Designing a minibinder for a 3-keto-disaccharide hydrolase domain

The starting design is a 92-residue minibinder that lies along exposed strands of its target, a 3-keto-disaccharide hydrolase domain-containing protein from an Anaerolineae bacterium. All structures and outcomes here come from computer prediction and may not reflect real binding.

Target: MPKWYALSPCLGEEDFTDFVLEVDATQVAGPDHNLYGVMIRYYDATKDYCFGVPGDGNYTLVYDNLDVDEPTTKLIHWKYSSAIKTGANTNHIKVVAIGNKIELYVNDEFLETIQDDRVSSGTVGFIVSTSDKGGSHIRFDNVMVTAPE

Starting design: MKIKKLKLNLTIPIILGRDENGDPIIIVKFSDDDEPIIIDPEDLKFLEEIKKETGKPAEFKVGNYVVAVRLPEKDDDEINNIIKVIPLEFEE

Modelled complex:
């Protein structure tokens, strides 16, 4: 048995529907192409939307549903934005979710809007990934969740 | 909705270390004051069995966070090792 047993239902305290999520994210270490970013509408441990903003100036938005054989749907395939600071700089990440509409911002610049109706509520969280080279170290600070106007 | 705030430091050292069978090892540390969490190949195998048994990925409670781990499927394109961190508590 592993040294910790998973709590299958994550009983997170928050369940957001419409919201503005903001966070300052800094790549302290690791390769610039490793994904990091925010998750929204994390639902039932199986479903979420992930907005990735790695240190190479690209961003992505994916929907994950781990209940199906092909869990990842790329809503935005990797796209460059000059608004994203590269390397060890801090990026201010903002997501506005209202109904099916997901609006993405970095450093106060609008990037893109996507509409998707697969998940309407859940909590927020953070994501860090890396290739097999490892070494990612991401700092998330000043997280705020507020009502949209 | 009230304003909610959270501050955290997240360190995810994913080492290019696989054992002799090619199985990954994951080390997670959420702050400088916390002990690192080592997820070894036996742990990862157990997580896969829990997912098969329950139909949901395994989640771990670590202090005030929930952690979920997703490993790449064989023959997947560019999916990397993924650590998801869900805070359990916000300030108001």
């Amino acid at each position: 048995m592993p040294k910790w047993y998973a709590l299958s239902p994550c009983l997170g305290e928050e369940d957001f529907t419409d919201f503005v999520l903001e966070v300052d994210a800094t790549q302290v270490a690791g390769p610039d192409h490793n994904l990091y970013g925010v998750m929204i509408r994390y639902y039932d441990a199986t479903k979420d939307y992930c907005f990735g903003v790695p240190g190479d100036g690209n961003y992505t938005l994916v929907y994950d549903n781990l209940d199906v054989d092909e869990p990842t749907t790329k809503l935005i395939h990797w796209k460059y934005s000059s608004a994203i600071k590269t390397g060890a700089n801090t990026n201010h990440i903002k997501v506005v979710a209202i109904g099916n509409k997901i609006e993405l911002y970095v450093n106060d610049e609008f990037l893109e809007t996507i509409q998707d109706d697969r998940v309407s509520s859940g909590t927020v969280g953070f994501i860090v990934s890396t290739s097999d080279k490892g070494g990612s170290h991401i700092r998330f600070d000043n997280v705020m969740v507020t009502a949209p106007e | 909705m009230k304003i909610k705030k959270l501050k955290l430091n997240l360190t995810i050292p994913i080492i290019l270390g696989r054992d002799e069978n090619g199985d990954p090892i994951i080390i997670v540390k959420f702050s400088d004051d916390d002990e690192p969490i080592i997820i070894d190949p036996e742990d990862l195998k157990f997580l896969e069995e829990i997912k098969k048994e329950t139909g949901k990925p395994a989640e771990f409670k670590v202090g005030n966070y929930v952690v979920a781990v997703r490993l790449p499927e064989k023959d997947d394109d560019e999916i990397n090792n993924i650590i998801k961190v869900i805070p359990l508590e916000f300030e108001e």

The binder's N-terminal stretch runs beside the target's C-terminal strands, while binder residues 81 to 85 pair through their backbone with target Phe126, Val128 and Thr130. A binder helix and nearby side chains surround target Trp4. Each round tests swaps in the binder against the incumbent, the best design so far.

Round 1. Is the I3T+N81H variant predicted to bind the target more strongly? Prediction: no, it appears comparable, and the incumbent stays. Binder Thr3 only grazes target Thr146, which the isoleucine rested against. Binder His81 keeps the asparagine's hydrogen bond to target Thr130, a backbone bond that needs no particular side chain.

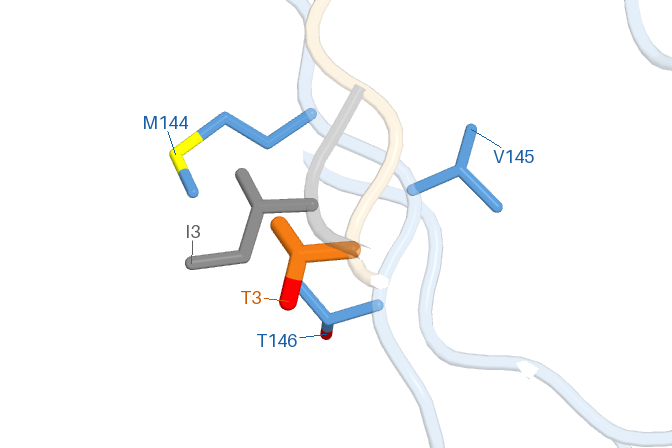
I3T near target Met144, Val145 and Thr146, with the old side chain gray, the new one orange and target residues blue. The close-ups each come from a single predicted structure, whose polar contacts are dashed; the description keeps to bonds found in a majority of the models.

Round 2. Would replacing the incumbent with T11N+F60P improve our hit? Prediction: no, a large setback, and the pair is discarded. Binder Thr11 had hydrogen-bonded to target His137, and binder Phe60 had leaned on target Trp4. The variant cannot be placed reliably. Proline lacks a backbone NH and may disrupt the strand at position 60, though neither swap is tested alone.

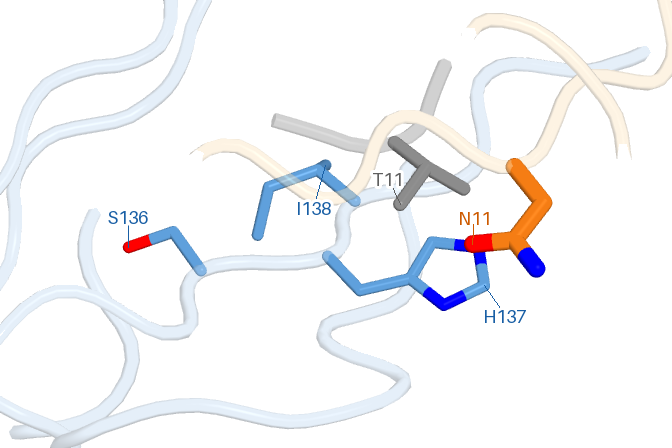
T11N, laid onto the earlier design's pose, near target Ser136, His137 and Ile138.

Round 3. Does P57F+E59I bind the target more tightly than the incumbent? Prediction: no, binding is weaker, so neither swap is kept. Binder Phe57 touches target Leu66, as the proline did. Binder Ile59 meets target Leu7 but gives up the glutamate's hydrogen bonds to target Cys10 and Tyr42. Binder Arg70 also loses its salt bridge to target Asp64. The contacts do not settle which change matters.

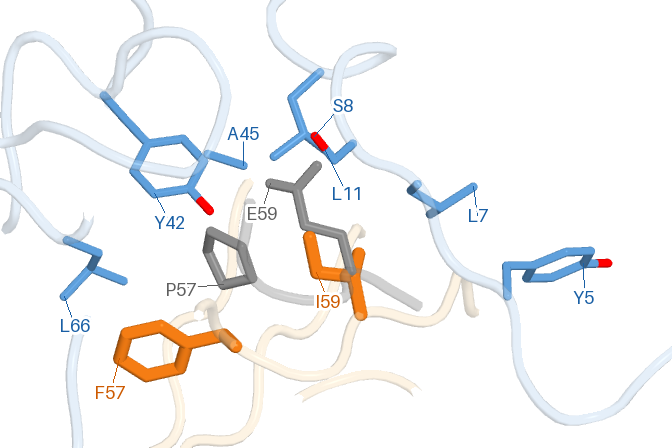
E59I and P57F among target Tyr5, Leu7, Tyr42, Ala45 and Leu66.

Round 4. Can R70F+I86Y out-bind the incumbent? Prediction: no, it ties and is set aside. Binder position 70 trades the salt bridge with target Asp64 for nonpolar contact with target Leu66. Binder Tyr86 covers target Met39 and Tyr42, as isoleucine did, and reaches Thr123, so there seems to be room for a ring.

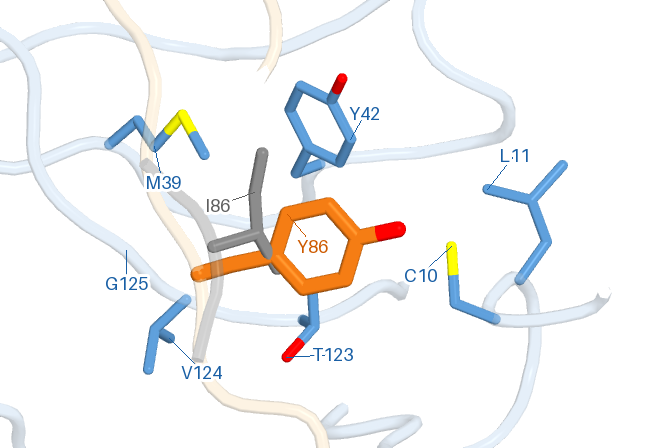
I86Y beside target Met39, Tyr42 and Thr123.

Round 5. Is A58D+I86K predicted to bind more strongly? Prediction: no, it appears to bind far more weakly and is dropped. No trustworthy binding arrangement emerges. Binder Ala58 had no lasting target contact, while binder Ile86 sat against target Met39 and Tyr42. That patch may accept a ring yet resist a charge, or the aspartate may unsettle the binder's own strand.

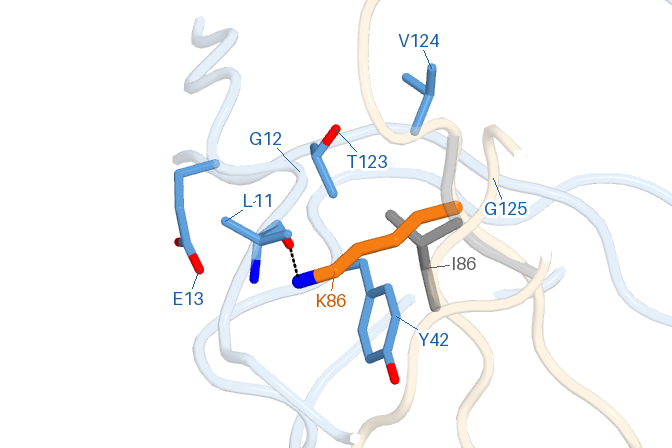
I86K near target Leu11, Glu13, Tyr42 and Thr123.

Round 6. Would moving to F60Q+N81Y improve our hit? Prediction: yes, an improvement, and it becomes the incumbent. Binder Gln60 keeps the phenylalanine's contact with target Trp4 and adds Pro2. Binder Tyr81 retains the backbone bond to target Thr130 and now also rests against that residue. Binder Phe46 and Leu47 settle against target Trp4 as binder Ile37 leaves it. A closer fit at either site could explain the gain.

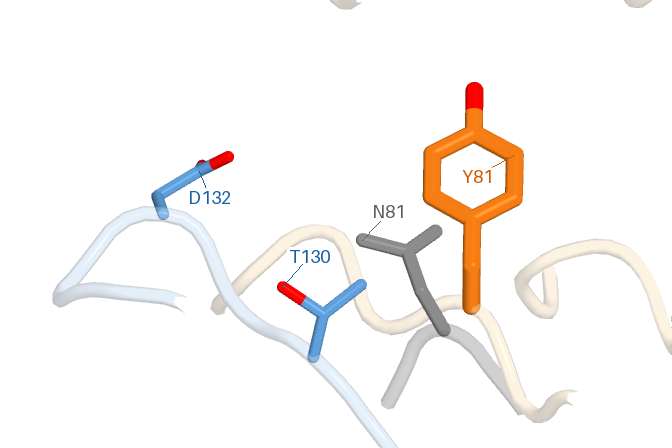
N81Y beside target Thr130 and Asp132.

Round 7. Does K4R+L10F bind more tightly than the incumbent? Prediction: no, binding is essentially unchanged, and the incumbent holds. Binder Arg4 preserves the lysine's salt bridge to target Glu14 but loses the backbone bond to Val145. Binder Phe10 extends the leucine's contact with target Phe140 to Phe126. Gains and losses may cancel.

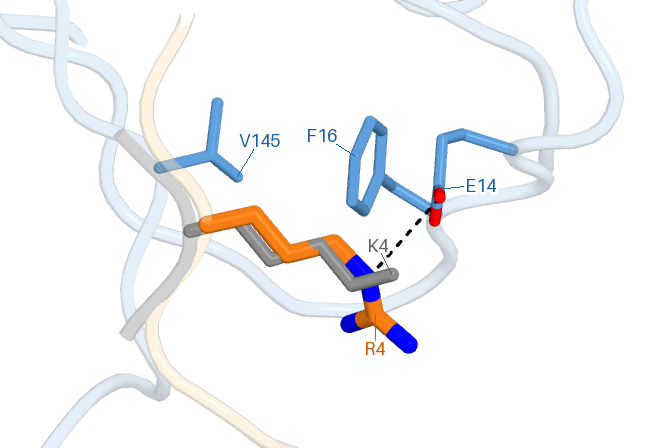
K4R near target Glu14, Phe16 and Val145.

Round 8. Can I3R+Y81S out-bind the incumbent? Prediction: no, it falls short and is dropped. Binder position 3 shifts from target Thr146 to Met144. Binder Ser81 keeps the backbone bond to target Thr130 but loses the tyrosine's packing, and binder Lys84 parts from target Asp64. This fits a useful role for the tyrosine, although the arginine could also be responsible.

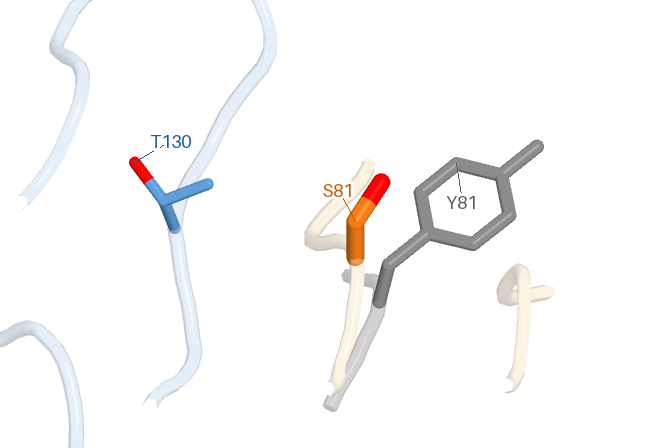
Y81S beside target Thr130.

Round 9. Is K61R+R70A predicted to bind more strongly? Prediction: no, it appears comparable, so the incumbent remains. Binder Lys61 only brushed target Leu11, and arginine finds no lasting partner. Binder Ala70 gives up the salt bridge to target Asp64, the hydrogen bond to Thr72 and the contact with Leu66. These links appear dispensable.

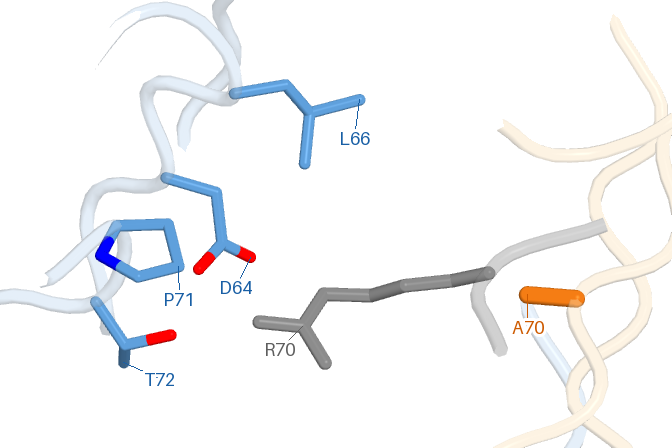
R70A near target Asp64, Leu66, Pro71 and Thr72.

Round 10. Would adopting K4I+E59I improve our hit? Prediction: no, it is a lateral change and is not kept. Binder Ile4 loses the salt bridge to target Glu14 but still touches Phe16. Binder Ile59 loses hydrogen bonds to target Ser8 and Tyr42 while keeping the backbone bond to Tyr5. Isoleucine seems tolerable here, which cautions against blaming it alone for round 3.

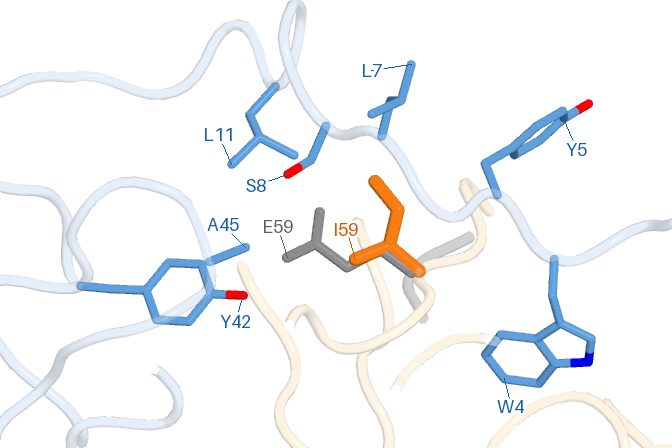
E59I among target Tyr5, Ser8, Tyr42 and Ala45.

Round 11. Does T11Y+I14Q bind more tightly than the incumbent? Prediction: no, binding is about the same, and the incumbent stays. Binder Tyr11 lies against target His137, as threonine did. Binder Gln14 leaves the isoleucine's nonpolar partner, target Val128, for Gly135 and Ser136, perhaps a more natural setting for an amide.

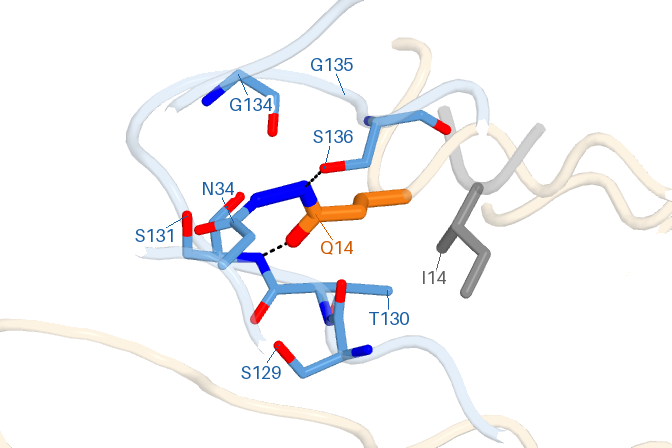
I14Q near target Thr130, Gly135 and Ser136.

Round 12. Can I12M+E59K out-bind the incumbent? Prediction: no, it ties and is passed over. Binder position 12 moves from target Val128 to Phe140, another nonpolar partner. Binder Lys59 replaces the glutamate's bonds to target Ser8 and Tyr42 with a hydrogen bond to the Pro9 backbone and a salt bridge to Glu13. Either charge apparently finds partners here.

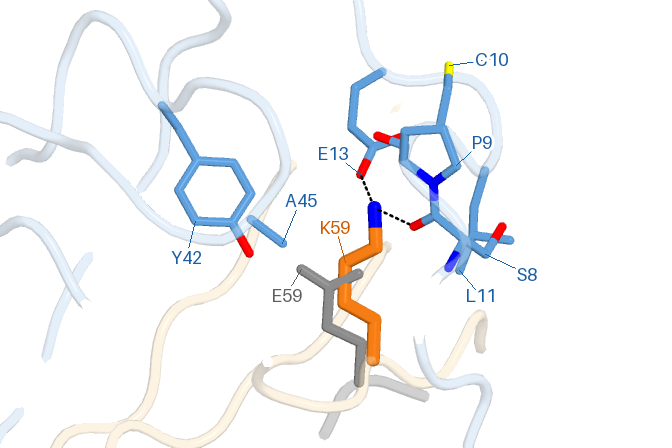
E59K near target Ser8, Pro9, Leu11 and Glu13.

Round 13. Is L8F+K56R+R70T+L88Y predicted to bind more strongly? Prediction: no, it appears to bind more weakly and is discarded. Binder Phe8 loses the leucine's contact with target Phe140. Binder Arg56 exchanges the lysine's salt bridge to target Asp67 for a bond to the Asp44 backbone. Binder Thr70 and Tyr88 keep only faint contact with target Leu66 and Glu13, respectively. Since losing Arg70 was tolerated earlier, the other swaps are likelier causes.

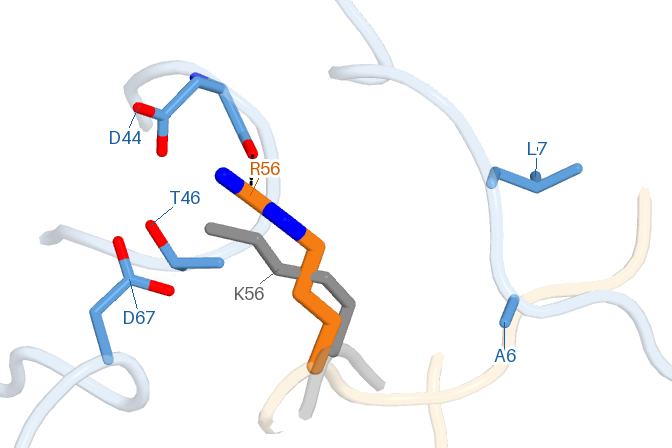
K56R near target Asp44, Thr46 and Asp67.

Round 14. Would switching to E59R+R70L improve our hit? Prediction: no, it is a lateral move, and the incumbent holds. Binder Arg59 hydrogen-bonds to target Ser8 and Tyr42, much as glutamate did, and adds a salt bridge to Glu13. Binder Leu70 keeps only the arginine's contact with target Leu66. Again, rearranging these charges brings no evident net gain.

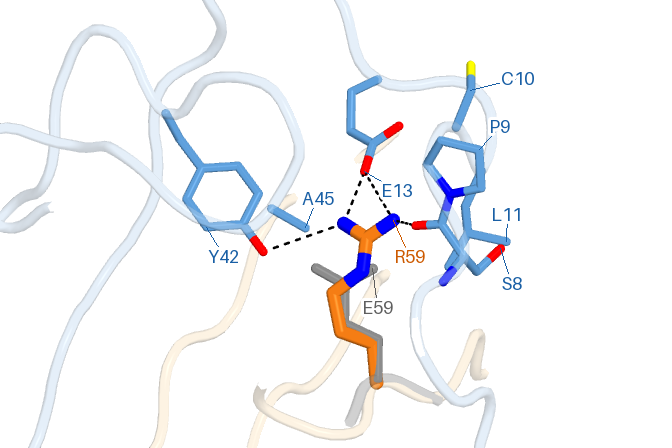
E59R among target Ser8, Leu11, Glu13, Tyr42 and Ala45.

Round 15. Does P13E+L16I bind more tightly than the incumbent? Prediction: yes, it binds more tightly and takes over. Both binder positions previously just skimmed the target. Binder Glu13 now hydrogen-bonds to target His137 and lies against Arg139. Binder Ile16 meets target Val128 and Thr130 and pairs its backbone with Ser136. Removing a proline and adding a beta-branched residue both favor strand structure, so either may tighten this edge.

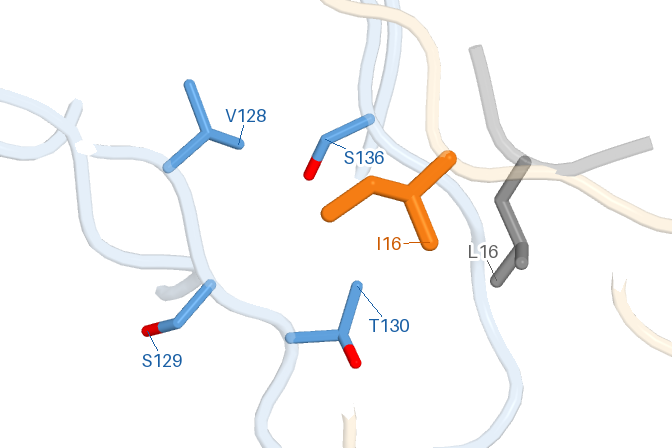
L16I, with the old binder laid onto the new pose, near target Val128, Thr130 and Ser136.

Round 16. Can T11W+R18E+P57Y+V85L out-bind the incumbent? Prediction: no, it ties and is set aside. Binder Trp11 extends the threonine's contact with target Arg139 to Asp141, while binder Glu18 loses the arginine's faint touch on target Lys133. Binder Tyr57 still meets target Leu66, and binder Leu85 keeps the backbone bond to target Phe126. The added bulk mostly reproduces existing contacts.

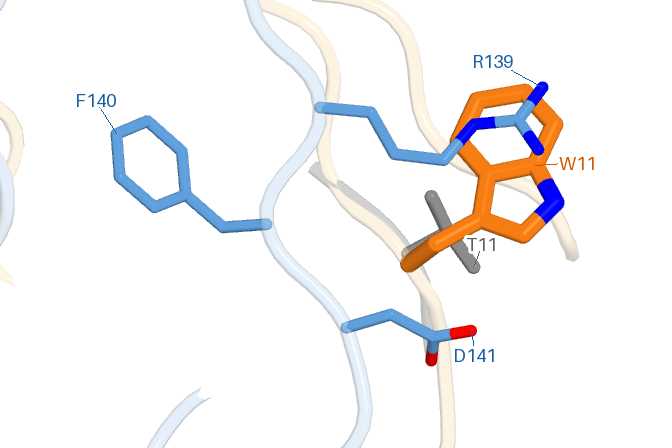
T11W beside target Arg139, Phe140 and Asp141.

Round 17. Is R18F+F46E+V69I+I79Y predicted to bind more strongly? Prediction: yes, it appears stronger and becomes the incumbent. Binder Phe18 rests against target Lys133 and Gly135, where arginine made little contact. Binder Tyr79 trades the isoleucine's packing against target Thr130 for a backbone hydrogen bond there, and covers Asp132 and Lys133. Binder Glu46 keeps the phenylalanine's contact with target Trp4 and adds hydrogen bonds to the Lys3 and Trp4 backbone. Binder Ile69 touches target Trp4, as valine did. The four swaps share the credit.

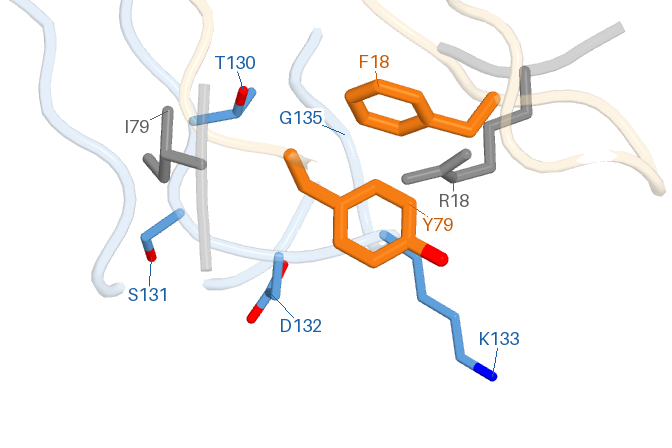
I79Y and R18F around target Thr130, Asp132, Lys133 and Gly135.

The best design overall carries P13E+L16I+R18F+F46E+F60Q+V69I+I79Y+N81Y. It is predicted to bind far better than the start, with a confidently modelled interface.

Final design: MKIKKLKLNLTIEIIIGFDENGDPIIIVKFSDDDEPIIIDPEDLKELEEIKKETGKPAEQKVGNYVVAIRLPEKDDDEYNYIIKVIPLEFEE

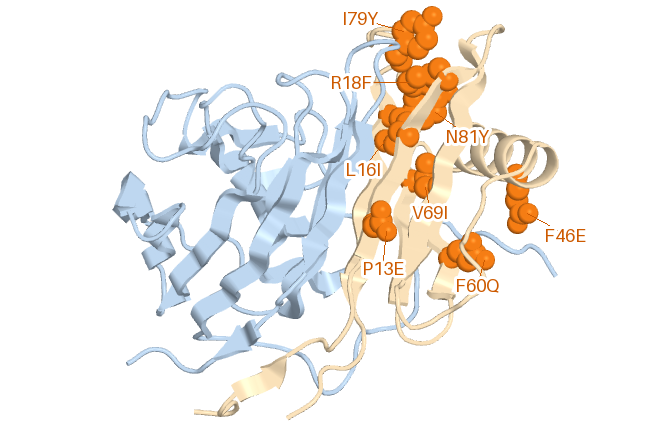
The final complex, with the target pale blue, the binder pale orange and side chains that differ from the start as orange spheres.

What does this target want? The predictions favor backbone pairing on two fronts: binder residues 6 to 16 along target Ser136 to Val145, and binder residues 81 to 85 along target Phe126 to Thr130. They favor nonpolar side chains at binder positions 12 and 16, a glutamate at 13 facing target His137 and Arg139, and aromatic rings at 18, 79 and 81 over the target loop from Thr130 to Gly135. Target Trp4 is best served by a mixed pocket, with nonpolar binder residues at 39, 47, 50 and 69 and polar ones at 43, 46 and 60. An uncharged, bulky side chain suits binder position 86, against target Met39 and Tyr42.

Binder positions 4, 59 and 70 look permissive, and their salt bridges seem to add little. The predictions argue against proline in the binder's strands, a charge at 58 or 86, and a small residue at 81, though each of these lessons comes from swaps made in combination.